Biochemist: The target is a carrier domain-containing protein: MYLAKVKEIAANILFLDSSDDIESDASFEEIGFSSIDFIDFCYEVKAQINPGIEPHDIWPFTKLLIDPQFCTEGCWTEVGKELVNEILGVDSSVEVNPKSLDKYWTPKFCAQRIEAVLNA

The starting nanobody, numbered sequentially rather than by an antibody scheme, is: DVQLVESGGGLVQPGGSLRLSCAASGFTLSRYNVGWFRQAPGKEREFIGAINPVFRVTYYAVSEKGRFTISRDNSKNTLYLQMNSLRPEDTAVYYCAAAKKFGLEIEEEDVDYWGQGTLVTVSS

Computed backbone of the complex, before any changes:
Amino acid sequence: MYLAKVKEIAANILFLDSSDDIESDASFEEIGFSSIDFIDFCYEVKAQINPGIEPHDIWPFTKLLIDPQFCTEGCWTEVGKELVNEILGVDSSVEVNPKSLDKYWTPKFCAQRIEAVLNA
Amino acid sequence: DVQLVESGGGLVQPGGSLRLSCAASGFTLSRYNVGWFRQAPGKEREFIGAINPVFRVTYYAVSEKGRFTISRDNSKNTLYLQMNSLRPEDTAVYYCAAAKKFGLEIEEEDVDYWGQGTLVTVSS
Repeated sequence: MYLAKVKEIAANILFLDSSDDIESDASFEEIGFSSIDFIDFCYEVKAQINPGIEPHDIWPFTKLLIDPQFCTEGCWTEVGKELVNEILGVDSSVEVNPKSLDKYWTPKFCAQRIEAVLNA
Repeated sequence: DVQLVESGGGLVQPGGSLRLSCAASGFTLSRYNVGWFRQAPGKEREFIGAINPVFRVTYYAVSEKGRFTISRDNSKNTLYLQMNSLRPEDTAVYYCAAAKKFGLEIEEEDVDYWGQGTLVTVSS
């Protein structure tokens, strides 16, 4: 539903000629986003999709990473591991390293998060 | 011209407190991943913590557990490091750093701007 719009926003921020140049499964970092670009991206999601969407809605891991119930000593707790895998939509056997979470922040994941937030 | 200027270093007794400041000019600090590193004598420079500009959360390296607080004053374009319960092993040169790259941590190789450093000596 929202993937085409997410790719359009990303391409415009990066000054690309076409949103087709945005890989839906590549991370925002891999396609060239800086922190400034992420700030602008979140503003454009509000402007072009829905003003009620906040950064934590599309990237919900920040609170988990700083809450010792879910993450301590740079490692997930058992509860944290289960919740992260559920949010990412990956099998419970997949090992997701807290330090490599940004690899999963892709246009496809972002579009799925927006759909989930707006249809909840 | 981009600058980061640290201040507030000095000699402090064990158990004491110290607040470091890092004034930024030439860019808006609140749009960067900004944080602190330190380098003790004979050691590699190590990450202390950073403020993430997208989510506005602060992330600390494990070694700093509850003694240090990073804060920012956007109106003064200044980053702070409050250090409490200081120990002799906290003796180091402290650097502020800014990076465009996304992340909760700042990797040393990804730092775009470094300050000159300010020396903190914890000694009885």

Structural biologist: All structures and binding effects here are computed predictions, not measurements.

Biochemist: What happens with nanobody mutations Arg31 to Leu, Phe55 to Tyr, Thr58 to His and Glu105 to Asp?

Structural biologist: They are predicted to impair binding. No reliable pose emerges, but leucine cannot keep Arg31's salt bridge to target Asp40, and tyrosine adds a hydroxyl where Phe55, in CDR2, nestles against target Trp59 and Trp105.

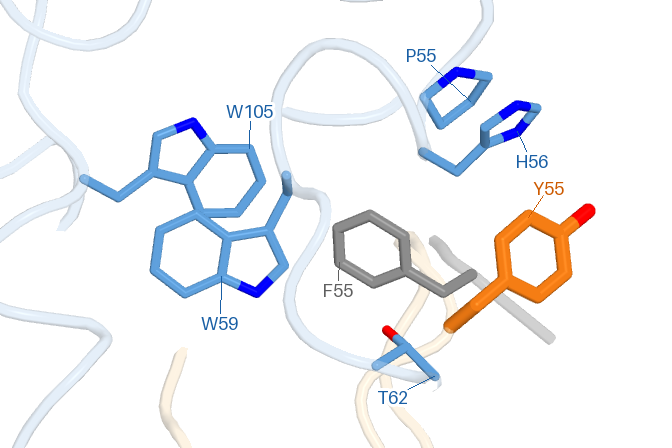
Phe55 to Tyr beside target His56, Trp59 and Trp105, with the old side chain gray, the new orange and target residues blue. Only one of the repeated predictions is pictured each time, with dashes for its possible hydrogen bonds; only those that persist from model to model count as bonds in the text.

Biochemist: And Lys100 to Arg, Phe102 to Leu and Glu105 to Met, in CDR3?

Structural biologist: This variant is expected to be a much stronger binder and becomes the baseline. Arg100 keeps the backbone hydrogen bonds to target Ser35 and adds packing against Ser34 and Ile36. Leu102 retains target Phe38 and Trp105 while reaching Phe28, Glu29 and Ser34. Salt bridges to target Lys99 and Glu29 disappear, so better packing may outweigh them.

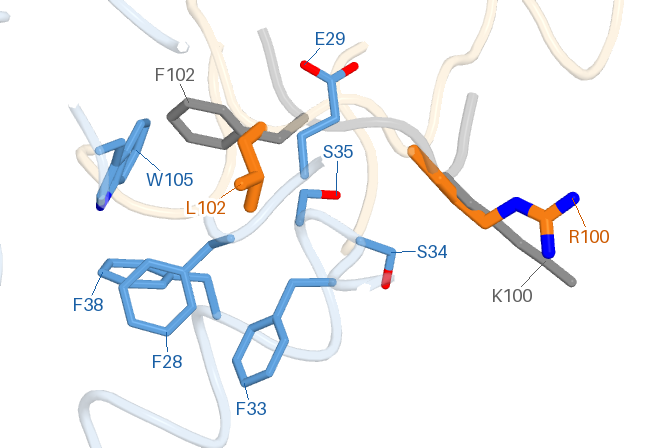
Phe102 to Leu and Lys100 to Arg near target Phe28, Ser35 and Phe38.

Biochemist: What about Arg100 to Val, Leu102 to Phe, Gly103 to Ser and Met105 to Glu?

Structural biologist: That is computed to be strongly unfavorable, with no dependable pose. It reverses part of the previous change, perhaps surrendering the new packing.

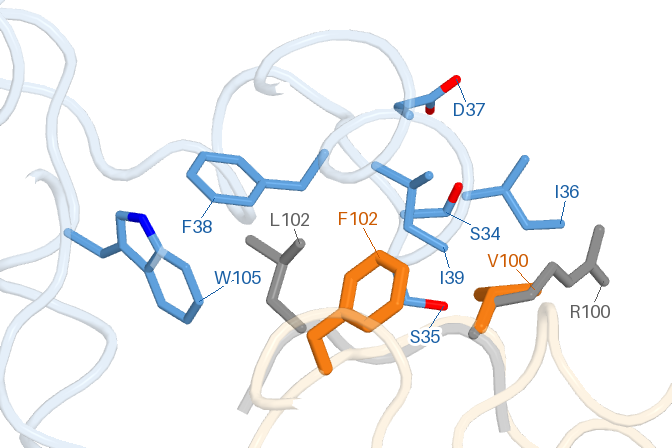
Leu102 to Phe and Arg100 to Val, overlaid on the earlier pose, near target Ser35 and Phe38.

Biochemist: Arg31 to Lys, Phe55 to Met, Ala99 to Val and Glu107 to Arg?

Structural biologist: These are predicted to impair binding severely. The variant's placement is uncertain, though flexible methionine may poorly replace Phe55's flat ring against the target's tryptophans.

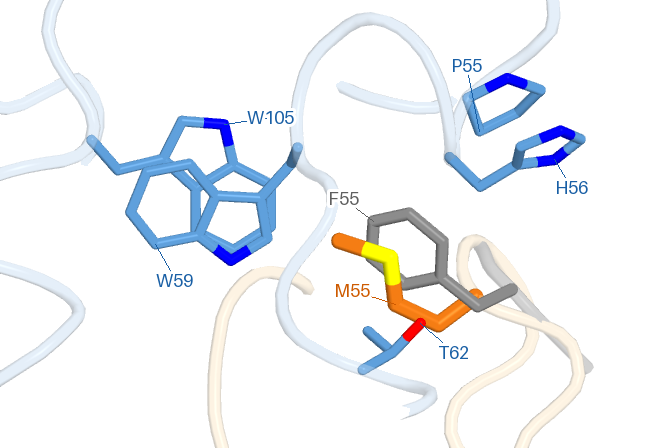
Phe55 to Met, overlaid on the earlier pose, beside target Trp59 and Trp105.

Biochemist: How do Val54 to Leu, Phe55 to Leu, Lys101 to His and Leu102 to Val fare?

Structural biologist: A far weaker binder is expected. There is no trustworthy structure, but the mutations reshape side chains covering target Phe38 and Trp105, suggesting that hydrophobicity alone is insufficient there.

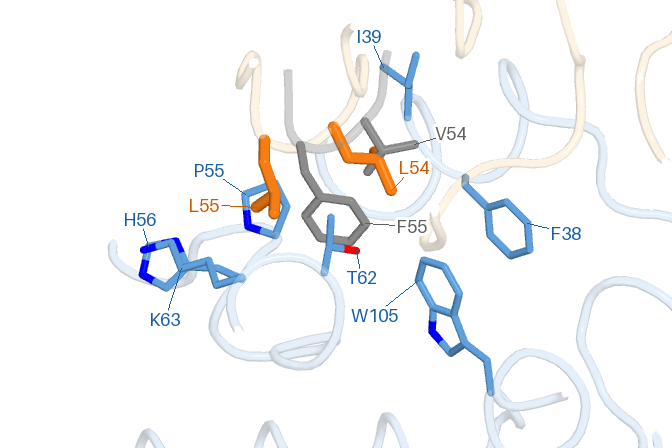
Phe55 to Leu and Val54 to Leu near target Phe38, Pro55 and Trp105.

Biochemist: And Arg31 to Lys, Asn52 to Asp, Ile106 to Leu and Glu107 to Asp?

Structural biologist: They are predicted to improve binding greatly, giving the new baseline. Lys31, in CDR1, keeps the backbone hydrogen bond to target Ser35 but loses Ile36 and the Asp40 salt bridge. The other new residues make no lasting contact. Binder Val57 gains target Lys63, and binder Tyr59 shifts from target Leu65 to Ile66, but the contacts don't readily explain the gain.

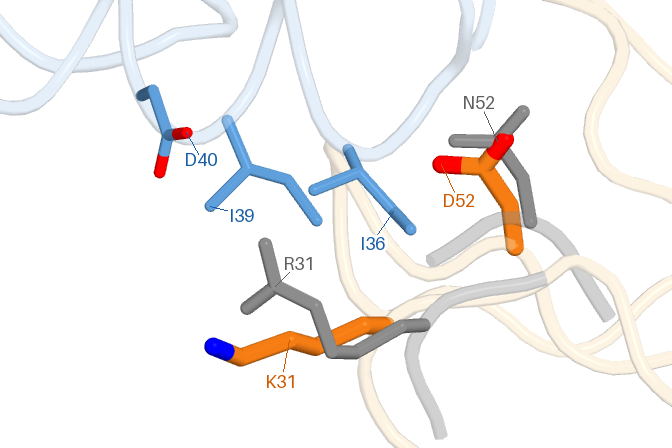
Arg31 to Lys and Asn52 to Asp, with target Ile36, Ile39 and Asp40.

Biochemist: What of Pro53 to Trp, Val54 to Met and Arg100 to Thr?

Structural biologist: The combination is computed to be highly unfavorable and yields no convincing pose. Pro53 rests on target Ile39, and Val54 on target Ser35 and Phe38, so larger replacements may crowd that helix.

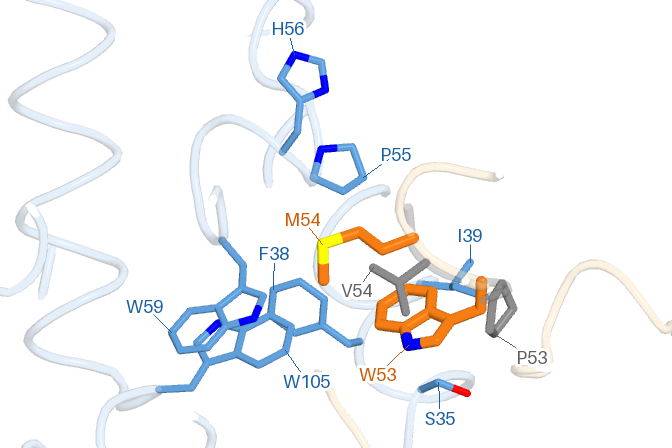
Val54 to Met and Pro53 to Trp near target Phe38 and Ile39.

Biochemist: Lys31 to Arg, Leu102 to Phe and Gly103 to Ser?

Structural biologist: This is expected to be a much weaker binder. Arg31 recovers the salt bridge to target Asp40, but Phe102 loses target Phe38, keeping only Trp105. Charge pairing apparently fails to compensate.

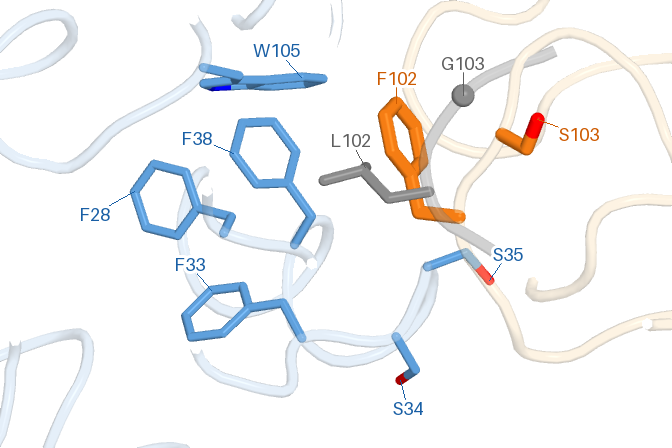
Leu102 to Phe and Gly103 to Ser near target Phe38 and Trp105.

Biochemist: How about Asn33 to Thr, Arg56 to Gly, Lys101 to Ser and Leu102 to Phe?

Structural biologist: They are predicted to impair binding sharply, leaving the pose unresolved. Of the replaced residues, only Leu102 has substantial target contact, though glycine might also loosen CDR2.

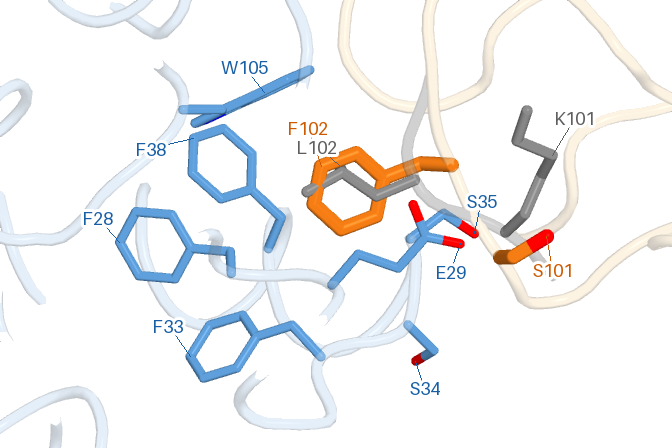
Leu102 to Phe and Lys101 to Ser near target Glu29 and Phe38.

Biochemist: And Lys31 to Phe, Val57 to Thr and Arg100 to Ser?

Structural biologist: That set is computed to be very unfavorable. Phe31 adds packing against target Ile36 and Ile39, but Thr57 loses target Lys63, and Ser100 loses the hydrogen bonds to target Ser35. Arginine may help position that backbone.

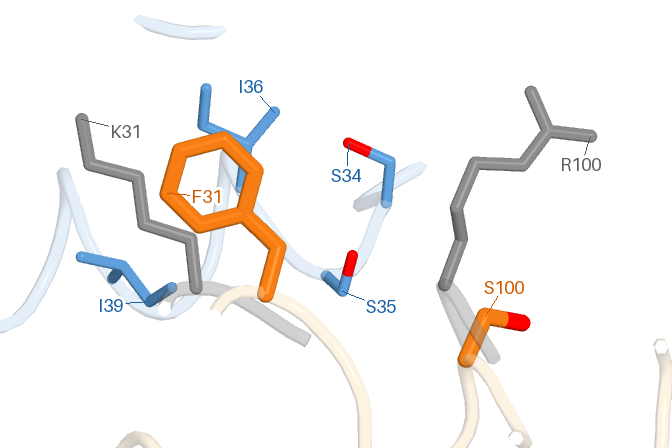
Lys31 to Phe and Arg100 to Ser near target Ser35, Ile36 and Ile39.

Biochemist: What comes of Val57 to Asp, Arg100 to Lys, Lys101 to Ser and Leu102 to Phe?

Structural biologist: Much weaker binding is expected. Asp57 gains hydrogen bonds to target His56 and Thr62, and Phe102 keeps target Phe38. However, Lys100 lets go of target Ser35, and binder Tyr32 and Pro53 leave the same helix, which may matter more.

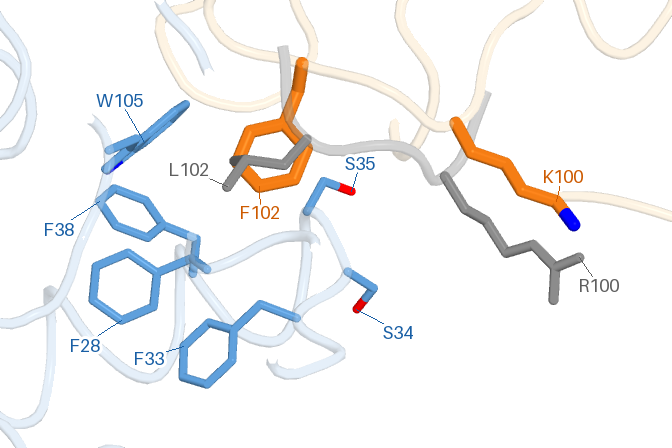
Leu102 to Phe and Arg100 to Lys near target Ser35 and Phe38.

Biochemist: Asn33 to Thr, Val54 to Ile, Gly103 to Ser and Met105 to Leu?

Structural biologist: This variant is computed to be unfavorable. Ile54 trades target Ser35 for Ile39, Cys42 and Pro55, while Leu105 reaches target Leu65 and Lys99. Packing broadens, so the contacts leave the decline unexplained.

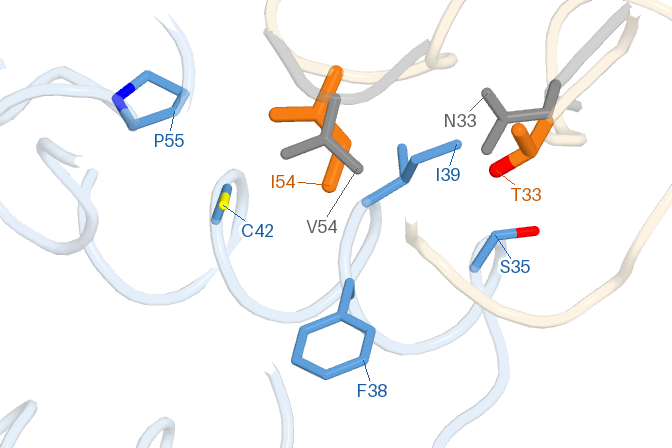
Val54 to Ile and Asn33 to Thr near target Ser35, Phe38 and Cys42.

Biochemist: What about Lys31 to Gln, Pro53 to Tyr, Arg100 to Tyr and Leu102 to Phe?

Structural biologist: Together they are predicted to impair binding greatly. Without a credible pose, I can only suggest that the added rings fit badly around target Ser35, Phe38 and Ile39.

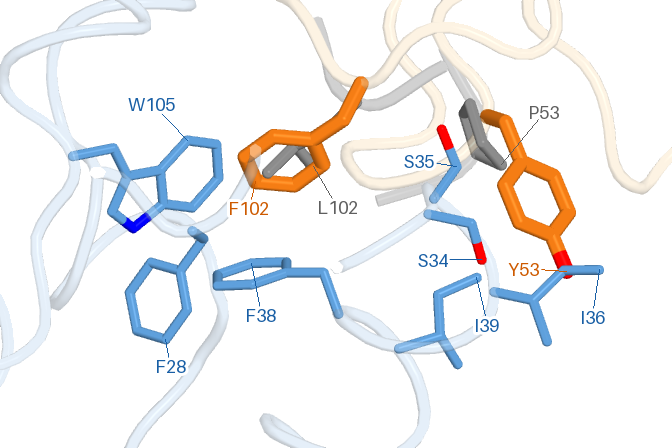
Leu102 to Phe and Pro53 to Tyr near target Phe38 and Ile39.

Biochemist: And Pro53 to Val, Ala99 to Leu and Leu102 to Ala?

Structural biologist: The expected result is a far weaker binder. Val53 still meets target Ile39, and Leu99 only grazes target Ser35. Ala102 loses target Phe38, probably because it is too short.

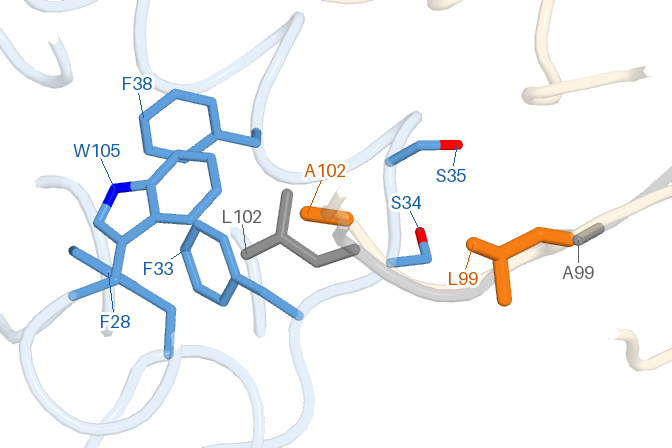
Leu102 to Ala and Ala99 to Leu near target Ser35, Phe38 and Trp105.

Biochemist: Pro53 to Thr, Tyr59 to Arg, Lys101 to Phe and Gly103 to His?

Structural biologist: These are computed to be strongly unfavorable. His103 hydrogen-bonds to target Glu29 and Asp102, and Phe101 meets target Ser34. Yet Thr53 scarcely reaches target Ile39 and binder Tyr32 loses target Ile36, again suggesting that this helix matters.

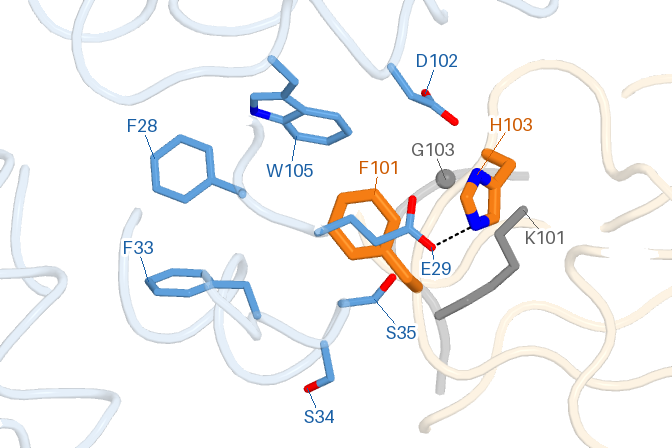
Lys101 to Phe and Gly103 to His near target Glu29, Ser34 and Asp102.

Biochemist: How do Pro53 to Arg, Val54 to Ala and Leu104 to Ser fare?

Structural biologist: They are predicted to impair binding severely, with no reliable pose. A charge beside target Ile39 and a smaller side chain against Phe38 plausibly suit that hydrophobic surface poorly.

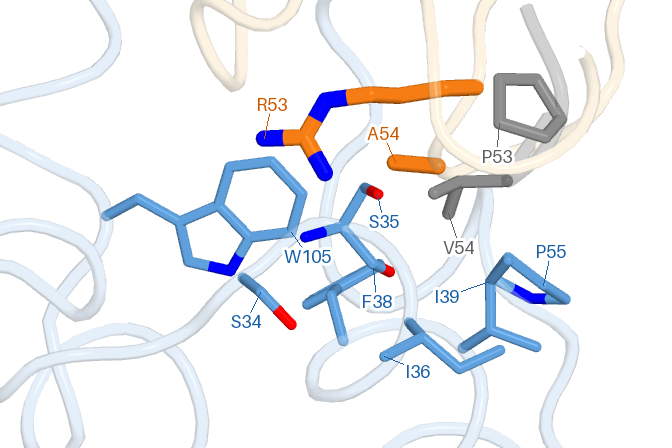
Val54 to Ala and Pro53 to Arg near target Phe38 and Ile39.

Biochemist: Which design comes out best?

Structural biologist: The baseline combining Arg31 to Lys, Asn52 to Asp, Lys100 to Arg, Phe102 to Leu, Glu105 to Met, Ile106 to Leu and Glu107 to Asp. Its interface is confidently modelled, and it is expected to bind much more strongly than the start: DVQLVESGGGLVQPGGSLRLSCAASGFTLSKYNVGWFRQAPGKEREFIGAIDPVFRVTYYAVSEKGRFTISRDNSKNTLYLQMNSLRPEDTAVYYCAAARKLGLMLDEEDVDYWGQGTLVTVSS

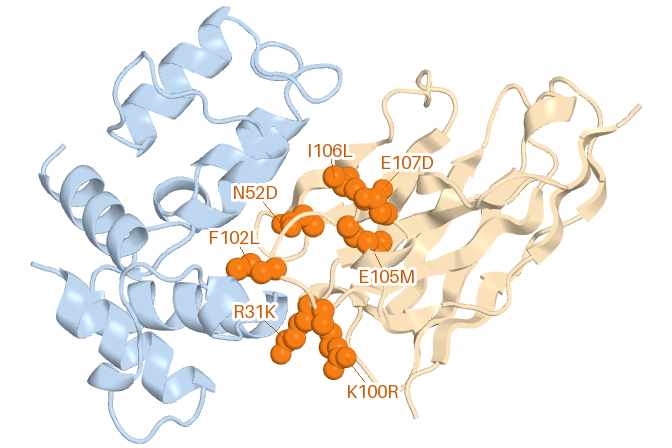
The final complex, with the target pale blue, the binder pale orange and mutated side chains as orange spheres.

Biochemist: What does this target want from a binder?

Structural biologist: The predictions favor a close fit around the target helix bearing Ser35, Ile36, Phe38 and Ile39. On the binder, that means backbone hydrogen bonds from Lys31 and Arg100, aromatic Tyr32, and compact, nonpolar Pro53 and Val54. They also favor medium-sized, aliphatic Leu102 against target Phe38 and Trp105, Phe55's ring against target Trp59 and Trp105, and hydrophobic packing from Val57 and Tyr59 on target Ile66.

They argue against bulky or polar residues at binder position 53, resizing Val54, phenylalanine or smaller side chains at 102, and replacing Phe55, Arg100 or Gly103. Added salt bridges don't appear to make up for lost helix contacts. Because the mutations always come in groups, each single-position preference remains an inference.